Student: The target is a thiamine-binding protein domain-containing protein from Thermococci, or possibly one domain of it: MAVAELCLFPLGTESPSVGRYLEPVIEVIEKSGLKYMVCPMGTVVEGSVDEILELVKKCHEAILKAGAKRVVISLKIDDRIDKPLSIEGKLGV

The starting design is a 67-residue minibinder: VNMNYSVEQRLAAFESVKADMEAFFDFAIENGLDGPPEYRRRYKERFLAYAAEQKEKFERRARLAAQ

Folding the sequences together gives this model.
């Protein structure tokens, strides 16, 4: 299990309001079945690397469908093969 | 499944994500991300304004929950 920090930020929108573009992204994350922690700017997610990458692909599709014409995606994955990672491990050490 | 974490724990991840995005926008400004220079700085300004707004919302919710 890996842990990832995920942020999507729409660009090229006429309005400075970002929240309406991110509502469907949050819904995708909520429906993924993965463990997650919602943060002010993004979401920390726990899953296999394959699961995390598929989630990011779905989030990308969702924000474009919401009307964003350009998006910056920040993804940072921490993964190791000798022991599983968890959100709690990242927070409590 | 949304895990039940404290505001402080969520704010720690916020600072990490914010730092990464700032570095990307600074790189884009210095190295000519597509578009005129004022558009490049505007992207960073919009991002920082949104980050400040979201941090304030989280902190306000934490204060109200403590009452």
């Amino acid at each position: 299990m890996a842990v990832a920090e995920l942020c999507l930020f729409p660009l090229g929108t006429e309005s400075p309001s970002v929240g309406r573009y991110l509502e469907p992204v949050i819904e995708v994350i909520e429906k993924s079945g993965l463990k997650y922690m919602v943060c002010p700017m993004g979401t920390v997610v726990e899953g296999s690397v394959d699961e995390i990458l598929e989630l990011v692909k779905k989030c990308h599709e969702a924000i474009l469908k919401a009307g964003a014409k350009r998006v910056v995606i920040s993804l940072k994955i921490d993964d190791r093969i000798d022991k599983p990672l968890s959100i709690e491990g990242k927070l409590g050490v | 499944v949304n895990m039940n974490y404290s505001v402080e724990q969520r704010l720690a991840a916020f600072e990490s994500v914010k730092a990464d995005m700032e570095a990307f926008f600074d790189f884009a400004i210095e190295n000519g991300l597509d578009g005129p220079p004022e558009y490049r700085r505007r992207y960073k300004e919009r991002f920082l304004a949104y980050a400040a707004e979201q941090k304030e919302k989280f902190e306000r919710r934490a204060r109200l929950a403590a009452q």

How does it sit on the target?

Tutor: Its opening loop pairs with the backbone of the target's Leu34 and Tyr36. Helix 1 lies across the target's sheet, over Glu5, Cys7 and Val72, while helix 2 covers the target's Phe9, Leu11, Pro40 and Met41. All structures and binding effects here are computed, with none measured at the bench. Each candidate is built from, and compared with, the best design so far, called the template.

Student: What happens with p.Phe24Val and p.Tyr50Ile together?

Tutor: The pair is predicted to diminish binding. In the template, Phe24 on helix 1 touches the target's Val72, and Tyr50 on helix 2 rests against the target's Phe9, Val18, Leu22 and Met41. The candidate cannot be placed reliably. Shorter side chains may cover these greasy surfaces poorly, but neither substitution can be blamed alone.

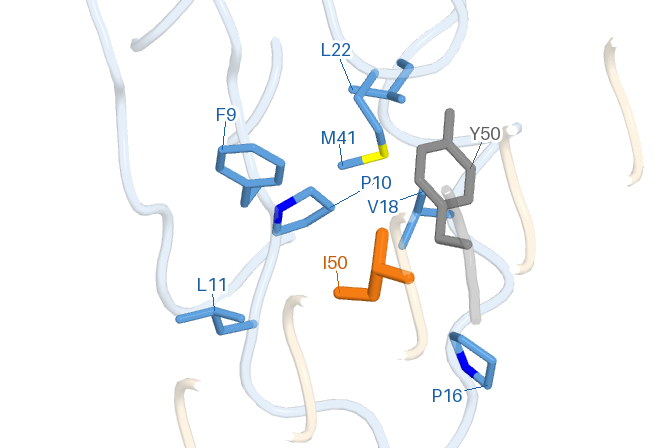
The substitution p.Tyr50Ile, old side chain gray and new orange, with target residues including Phe9, Val18, Leu22 and Met41 in blue. Only one of the repeated predictions is pictured each time, with dashes for its possible hydrogen bonds; the text counts only contacts that most of the models share.

Student: How about p.Phe47Trp, in helix 2?

Tutor: It is predicted to diminish binding. Phe47 lies against the target's Phe9 and Met41. Tryptophan is also aromatic but may be too bulky here, though its contacts are uncertain.

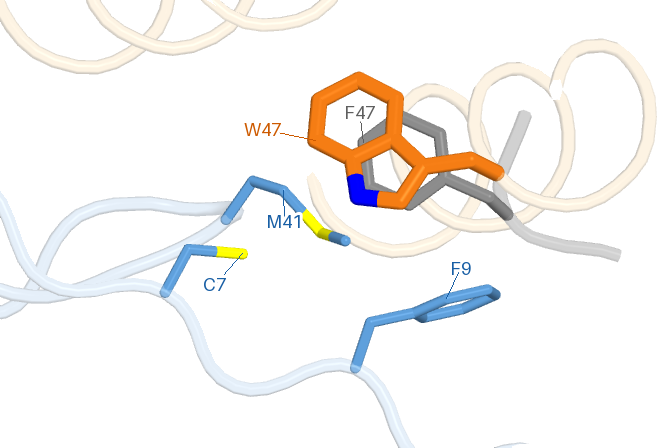
A close-up of p.Phe47Trp with target Cys7, Phe9 and Met41.

Student: And p.Phe58Gly, farther along that helix?

Tutor: Diminished binding is predicted here too. Phe58 covers the target's Cys39 and Pro40, and no dependable arrangement emerges with glycine. Removing the ring probably costs packing, and glycine may also loosen the helix.

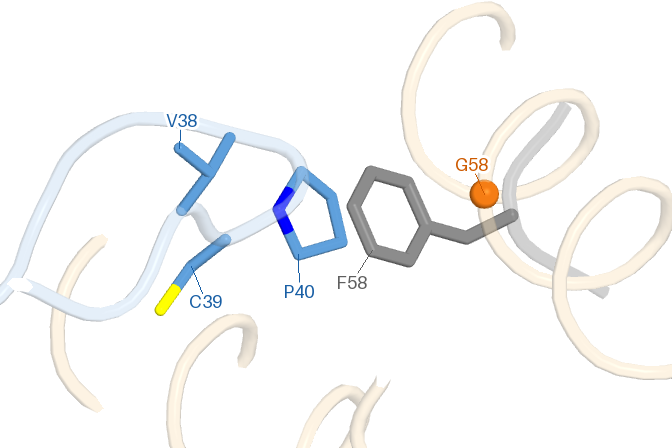
The p.Phe58Gly candidate overlaid on the template's pose, beside target Val38, Cys39 and Pro40.

Student: What do p.Met3Ser and p.Tyr5Arg do in the opening loop?

Tutor: Together they are predicted to diminish binding. Met3 leans on the target's Lys35 and pairs backbones with its Tyr36. Tyr5 nestles among the target's Met37, Ile87 and Leu91 and hydrogen-bonds to its Glu88. Polar replacements may sacrifice that packing, but the new pose is unclear and the two effects cannot be separated.

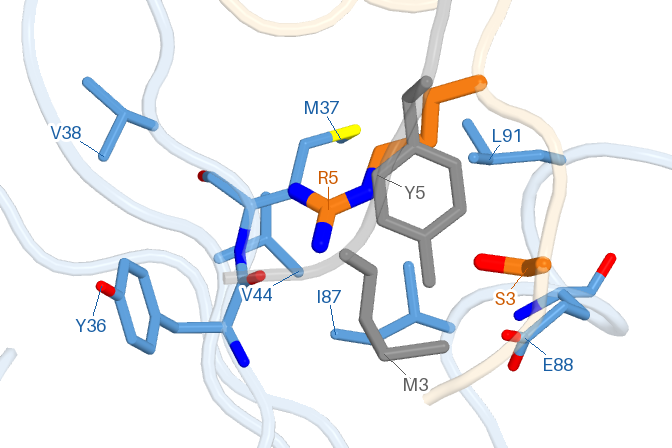
Both p.Met3Ser and p.Tyr5Arg on the template's pose, near target Tyr36, Met37, Ile87, Glu88 and Leu91.

Student: What about reversing a charge in helix 1 with p.Arg10Glu?

Tutor: Predicted binding is about unchanged, so the template stays. Arg10 touches the target's Met37, Val38 and Cys39 and hydrogen-bonds to the Val38 backbone. Glutamate keeps only the Met37 contact, and the binder's Tyr5 loses its bond to target Glu88. These interactions seem to contribute little on balance.

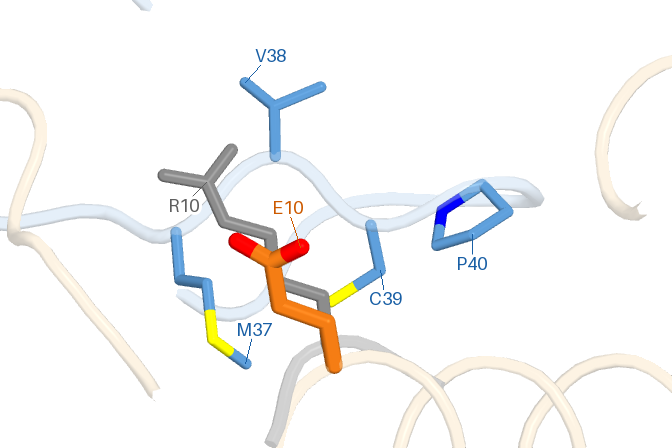
The site of p.Arg10Glu alongside target Met37, Val38, Cys39 and Pro40.

Student: How does p.Phe24Ile fare?

Tutor: The substitution is predicted to diminish binding. Isoleucine is hydrophobic, but may not reproduce the ring's fit against the target's Val72. No trustworthy pose is available to check that.

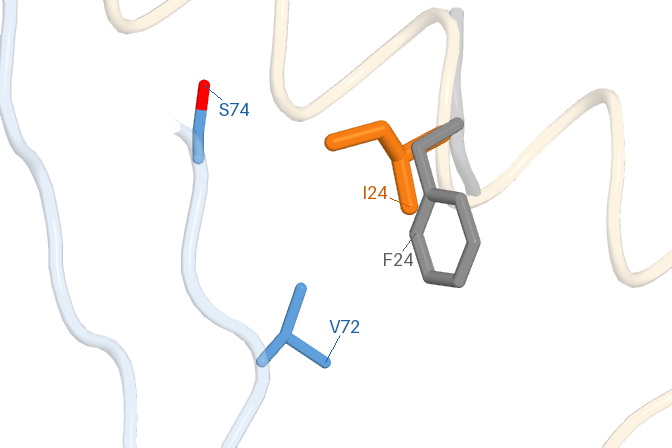
An overlay of p.Phe24Ile on the template's pose, with target Val72 and Ser74.

Student: And p.Tyr5Ile?

Tutor: This is also predicted to diminish binding, and the binder's placement becomes doubtful. Isoleucine lacks a hydroxyl for the target's Glu88 and probably reaches less of the patch formed by its Met37, Ile87 and Leu91.

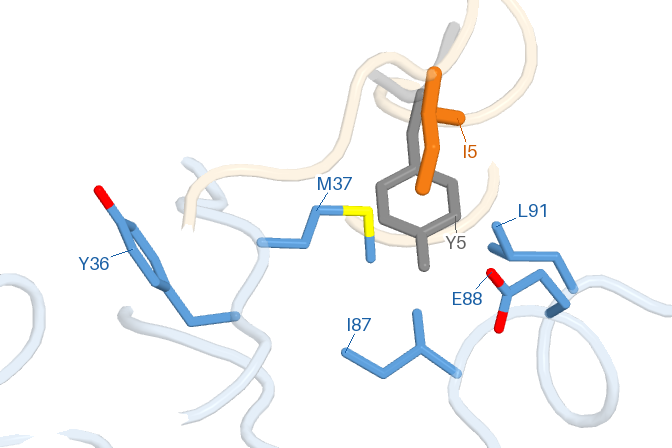
A view of p.Tyr5Ile with target Met37, Ile87, Glu88 and Leu91.

Student: What comes of p.Phe47Val?

Tutor: Valine is predicted to diminish binding. Its contacts are unresolved, but it may fall short of the target's Phe9 and Met41. With both larger and smaller replacements faring worse, phenylalanine looks well sized.

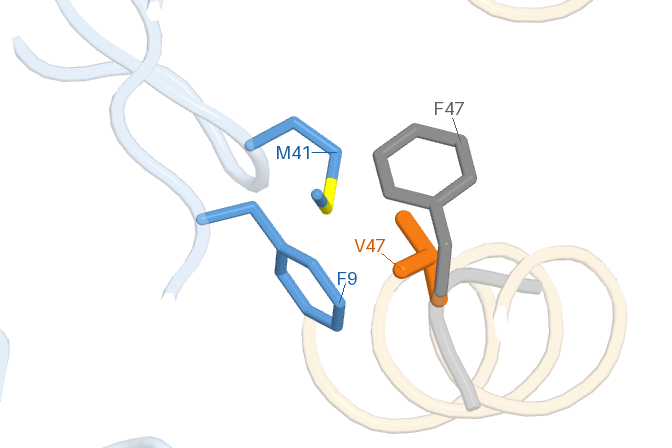
The p.Phe47Val candidate laid onto the template's pose, beside target Phe9 and Met41.

Student: What about p.Met21Gln, in helix 1?

Tutor: It is predicted to boost binding, and this candidate becomes the template. Methionine rests on the target's Cys7, Val72 and Ser74. Glutamine keeps the Val72 contact and hydrogen-bonds to Ser74, so an amide of similar length plausibly suits this partly polar spot. Elsewhere, binder Lys18 gains contact with target Met41, while binder Arg10 and Gln54 lose touch with target Cys39 and Pro40, respectively.

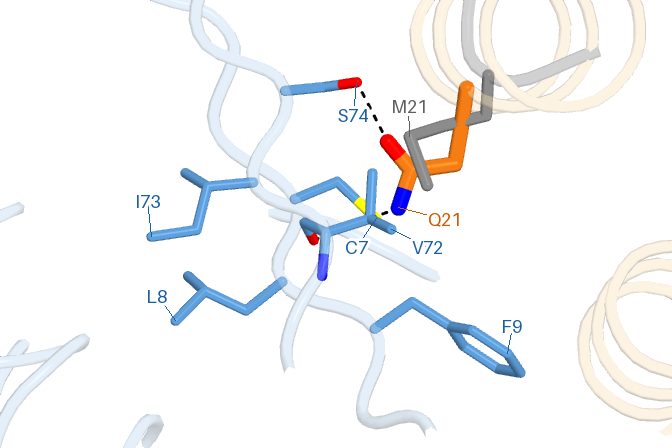
A close-up of p.Met21Gln with target Cys7, Val72 and Ser74.

Student: What does p.Phe24Thr do?

Tutor: It is predicted to diminish binding sharply, leaving no reliable pose. Small, polar threonine probably replaces the ring poorly against the target's Val72. Like valine and isoleucine, it also branches near the backbone, which helices tend to dislike.

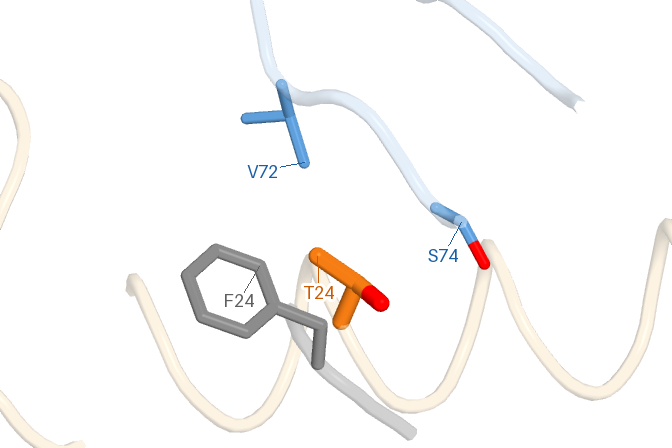
The site of p.Phe24Thr with target Val72 and Ser74.

Student: And p.Lys55Leu, in helix 2?

Tutor: The prediction is diminished binding. Lys55 only grazes the target's Pro40, and the leucine candidate's placement is uncertain, so the contacts do not explain this result.

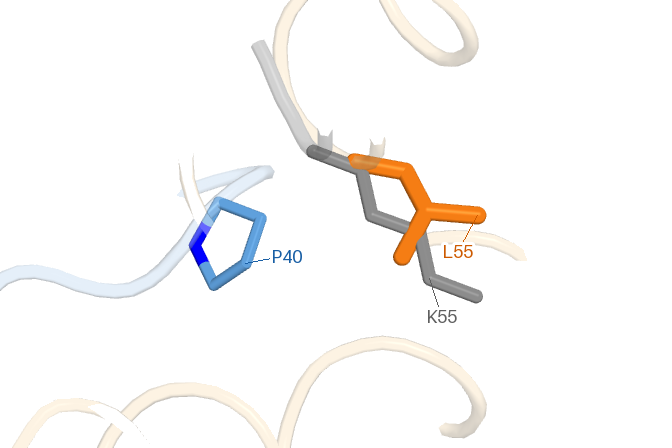
A view of p.Lys55Leu near target Pro40.

Student: How about p.Phe14Asn, in helix 1?

Tutor: Asparagine is predicted to diminish binding. Phe14 presses against Pro40 and Met41 in a target loop. Where asparagine would sit is unclear, but a small amide seems a poor partner for those nonpolar residues.

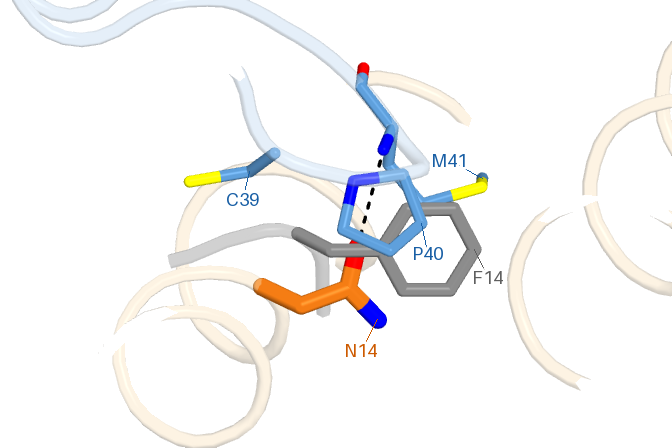
The substitution p.Phe14Asn beside target Cys39, Pro40 and Met41.

Student: What happens when p.Gly35Glu comes with p.Tyr43Glu?

Tutor: They are predicted to boost binding greatly, and both enter the template. Position 35, between the binder's helices, makes no lasting target contact before or after. On helix 2, Glu43 retains tyrosine's contact with the target's Leu11 and adds a hydrogen bond to its Gly12 backbone. That bond may help, but neither substitution is tested alone. Meanwhile, binder Gln54 regains target Pro40, binder Phe25 loses target Val72, and binder Arg40 ends up near the like-charged target Arg70.

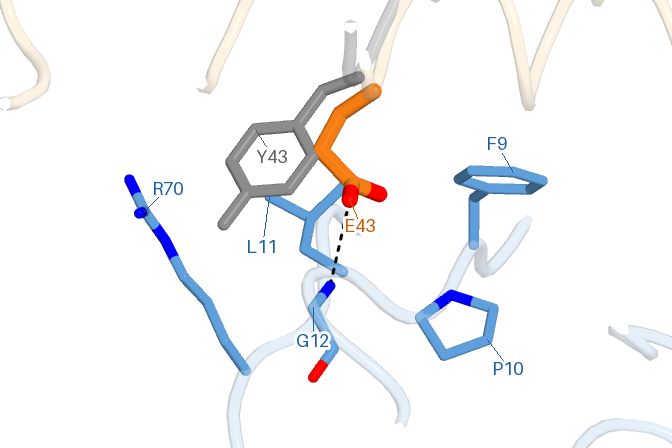
A close-up of p.Tyr43Glu with target Leu11, Gly12 and Arg70.

Student: And p.Arg40Trp, in helix 2?

Tutor: This one is predicted to boost binding and is carried forward. Where arginine sits close to the target's Arg70, tryptophan lies against both that residue and the target's Leu11, probably trading repulsion for packing. Binder Gln9 also reaches target Val93, and hydrogen bonds reappear from binder Arg10 to the target's Val38 backbone and from binder Gln21 to target Ser74.

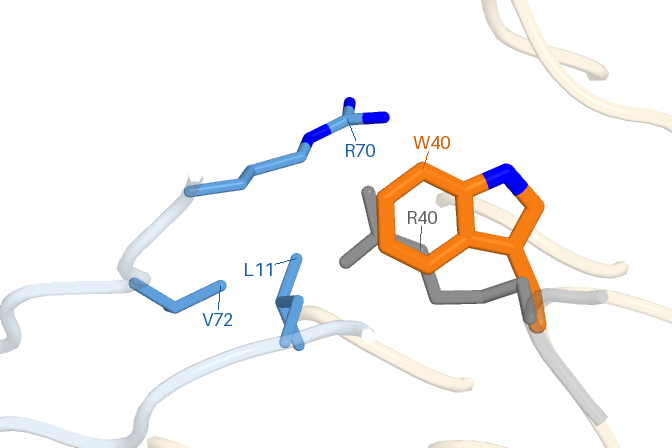
The site of p.Arg40Trp with target Leu11, Arg70 and Val72.

Student: What about p.Lys18Gln, in helix 1?

Tutor: Binding is predicted to diminish greatly. Lys18 lies against the target's Met41, presumably using its long hydrocarbon stem, whereas glutamine finds no stable contact. Binder Gln9 also loses target Val93, although binder Phe58 gains target Cys39. These modest shifts only partly explain so large an effect.

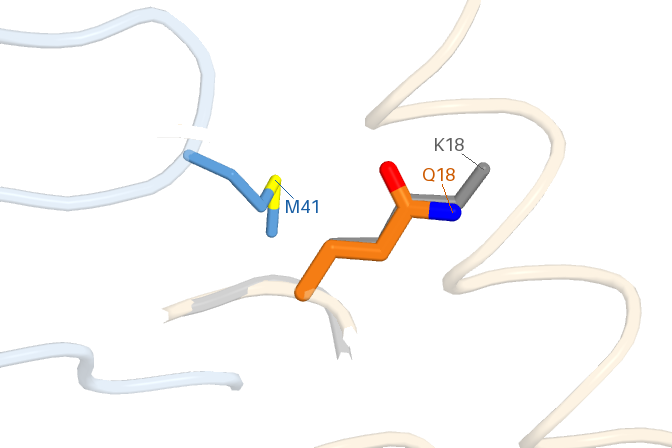
A view of p.Lys18Gln with target Met41.

Student: How does p.Val1Asn fare, at the tip of the opening loop?

Tutor: It is predicted to boost binding and joins the template. Valine makes backbone hydrogen bonds with the target's Leu34 and Tyr36. Asparagine bonds to the Leu34 backbone and settles against the target's Lys35 and Tyr36, which may suit this exposed strand edge better.

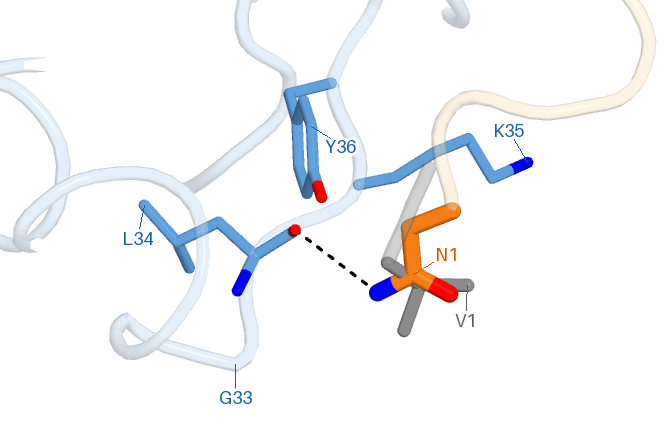
The substitution p.Val1Asn alongside target Leu34, Lys35 and Tyr36.

Student: And p.Asp34Ala, between the helices?

Tutor: Alanine is predicted to diminish binding. Asp34 forms a salt bridge with the target's Arg70, while alanine has no persistent partner. The binder's Glu35 and Tyr39 engage Arg70 instead, and its Tyr5 gains contact with target Leu91, but these apparently do not compensate.

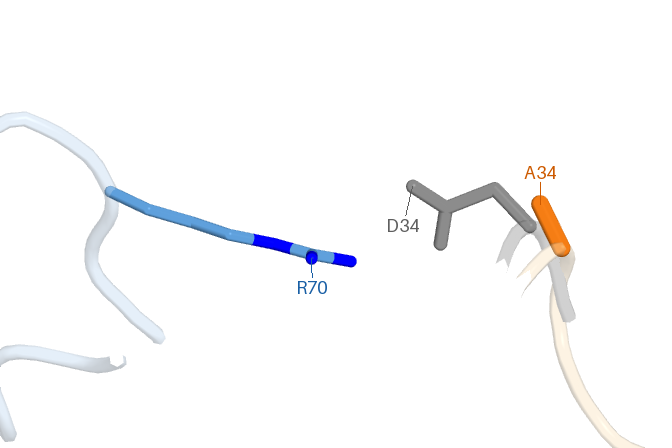
A close-up of p.Asp34Ala with target Arg70.

Student: What does p.Ala13Phe do in helix 1?

Tutor: It is predicted to diminish binding. Ala13 just brushes the target's Met37, Cys39 and Val44, whereas phenylalanine contacts its Glu5, Met37, Val44, Lys90 and Leu91. Further contacts appear elsewhere, so lost packing does not explain the result. The ring may crowd a site better suited to a small residue.

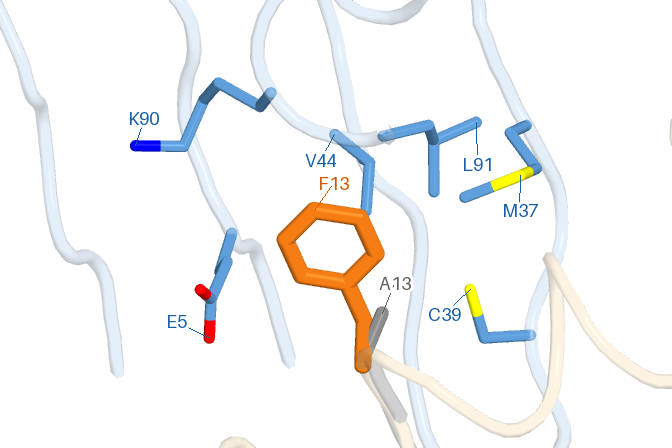
The site of p.Ala13Phe among target Glu5, Met37, Val44, Lys90 and Leu91.

Student: What about p.Asn2Tyr, in the opening loop?

Tutor: Tyrosine is predicted to diminish binding. Asn2 touches the target's Tyr36 and Val38 and hydrogen-bonds to the Val38 backbone, while tyrosine keeps only Tyr36. The binder's Asn1 also loses its bond to target Leu34 and its contact with target Tyr36, suggesting that the ring unsettles the loop.

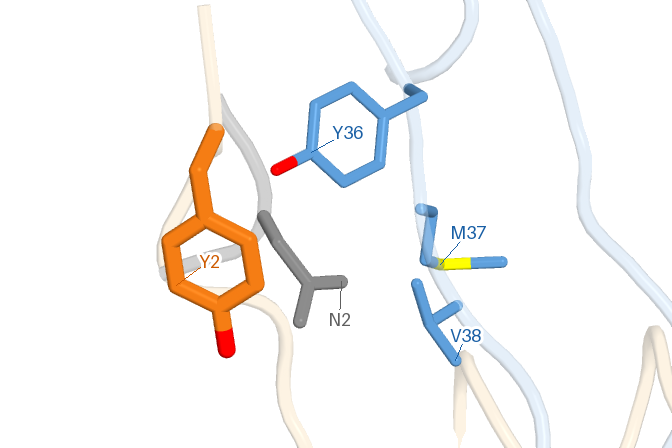
A view of p.Asn2Tyr with target Tyr36, Met37 and Val38.

Student: Which design comes out best overall?

Tutor: The template carrying p.Val1Asn, p.Met21Gln, p.Gly35Glu, p.Arg40Trp and p.Tyr43Glu. Its interface is modelled with confidence, and its predicted binding is far better than the starting design's.

Its sequence is: NNMNYSVEQRLAAFESVKADQEAFFDFAIENGLDEPPEYWRREKERFLAYAAEQKEKFERRARLAAQ

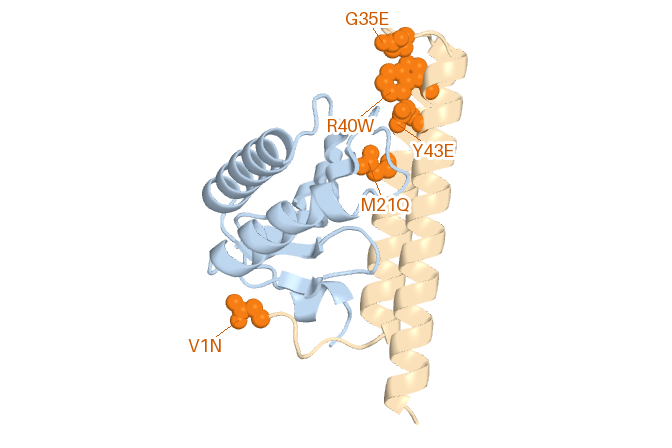
The whole final complex, target pale blue and binder pale orange, with side chains that differ from the start as orange spheres.

Student: So what does this target want from a binder?

Tutor: The predictions favor aromatic cover for the target's Phe9, Pro40 and Met41, supplied by the binder's Phe14, Phe47, Phe58 and probably Tyr50, with Lys18 alongside. They also favor Phe24 against target Val72, Tyr5 against target Met37 and Ile87, and tryptophan over arginine at position 40, beside target Arg70.

Around that packing, they favor well-matched polar groups: Asn1 and Asn2 along the target's strand edge, Gln21 at its Ser74, and Asp34 at its Arg70. Glu43, at the target's Gly12 backbone, is supported only together with Glu35, and position 10 tolerates a charge reversal.

They argue against shrinking the aromatic anchors, replacing Lys18 with glutamine or Lys55 with leucine, and putting larger rings at binder positions 2, 13 or 47, even where the extra bulk adds contacts.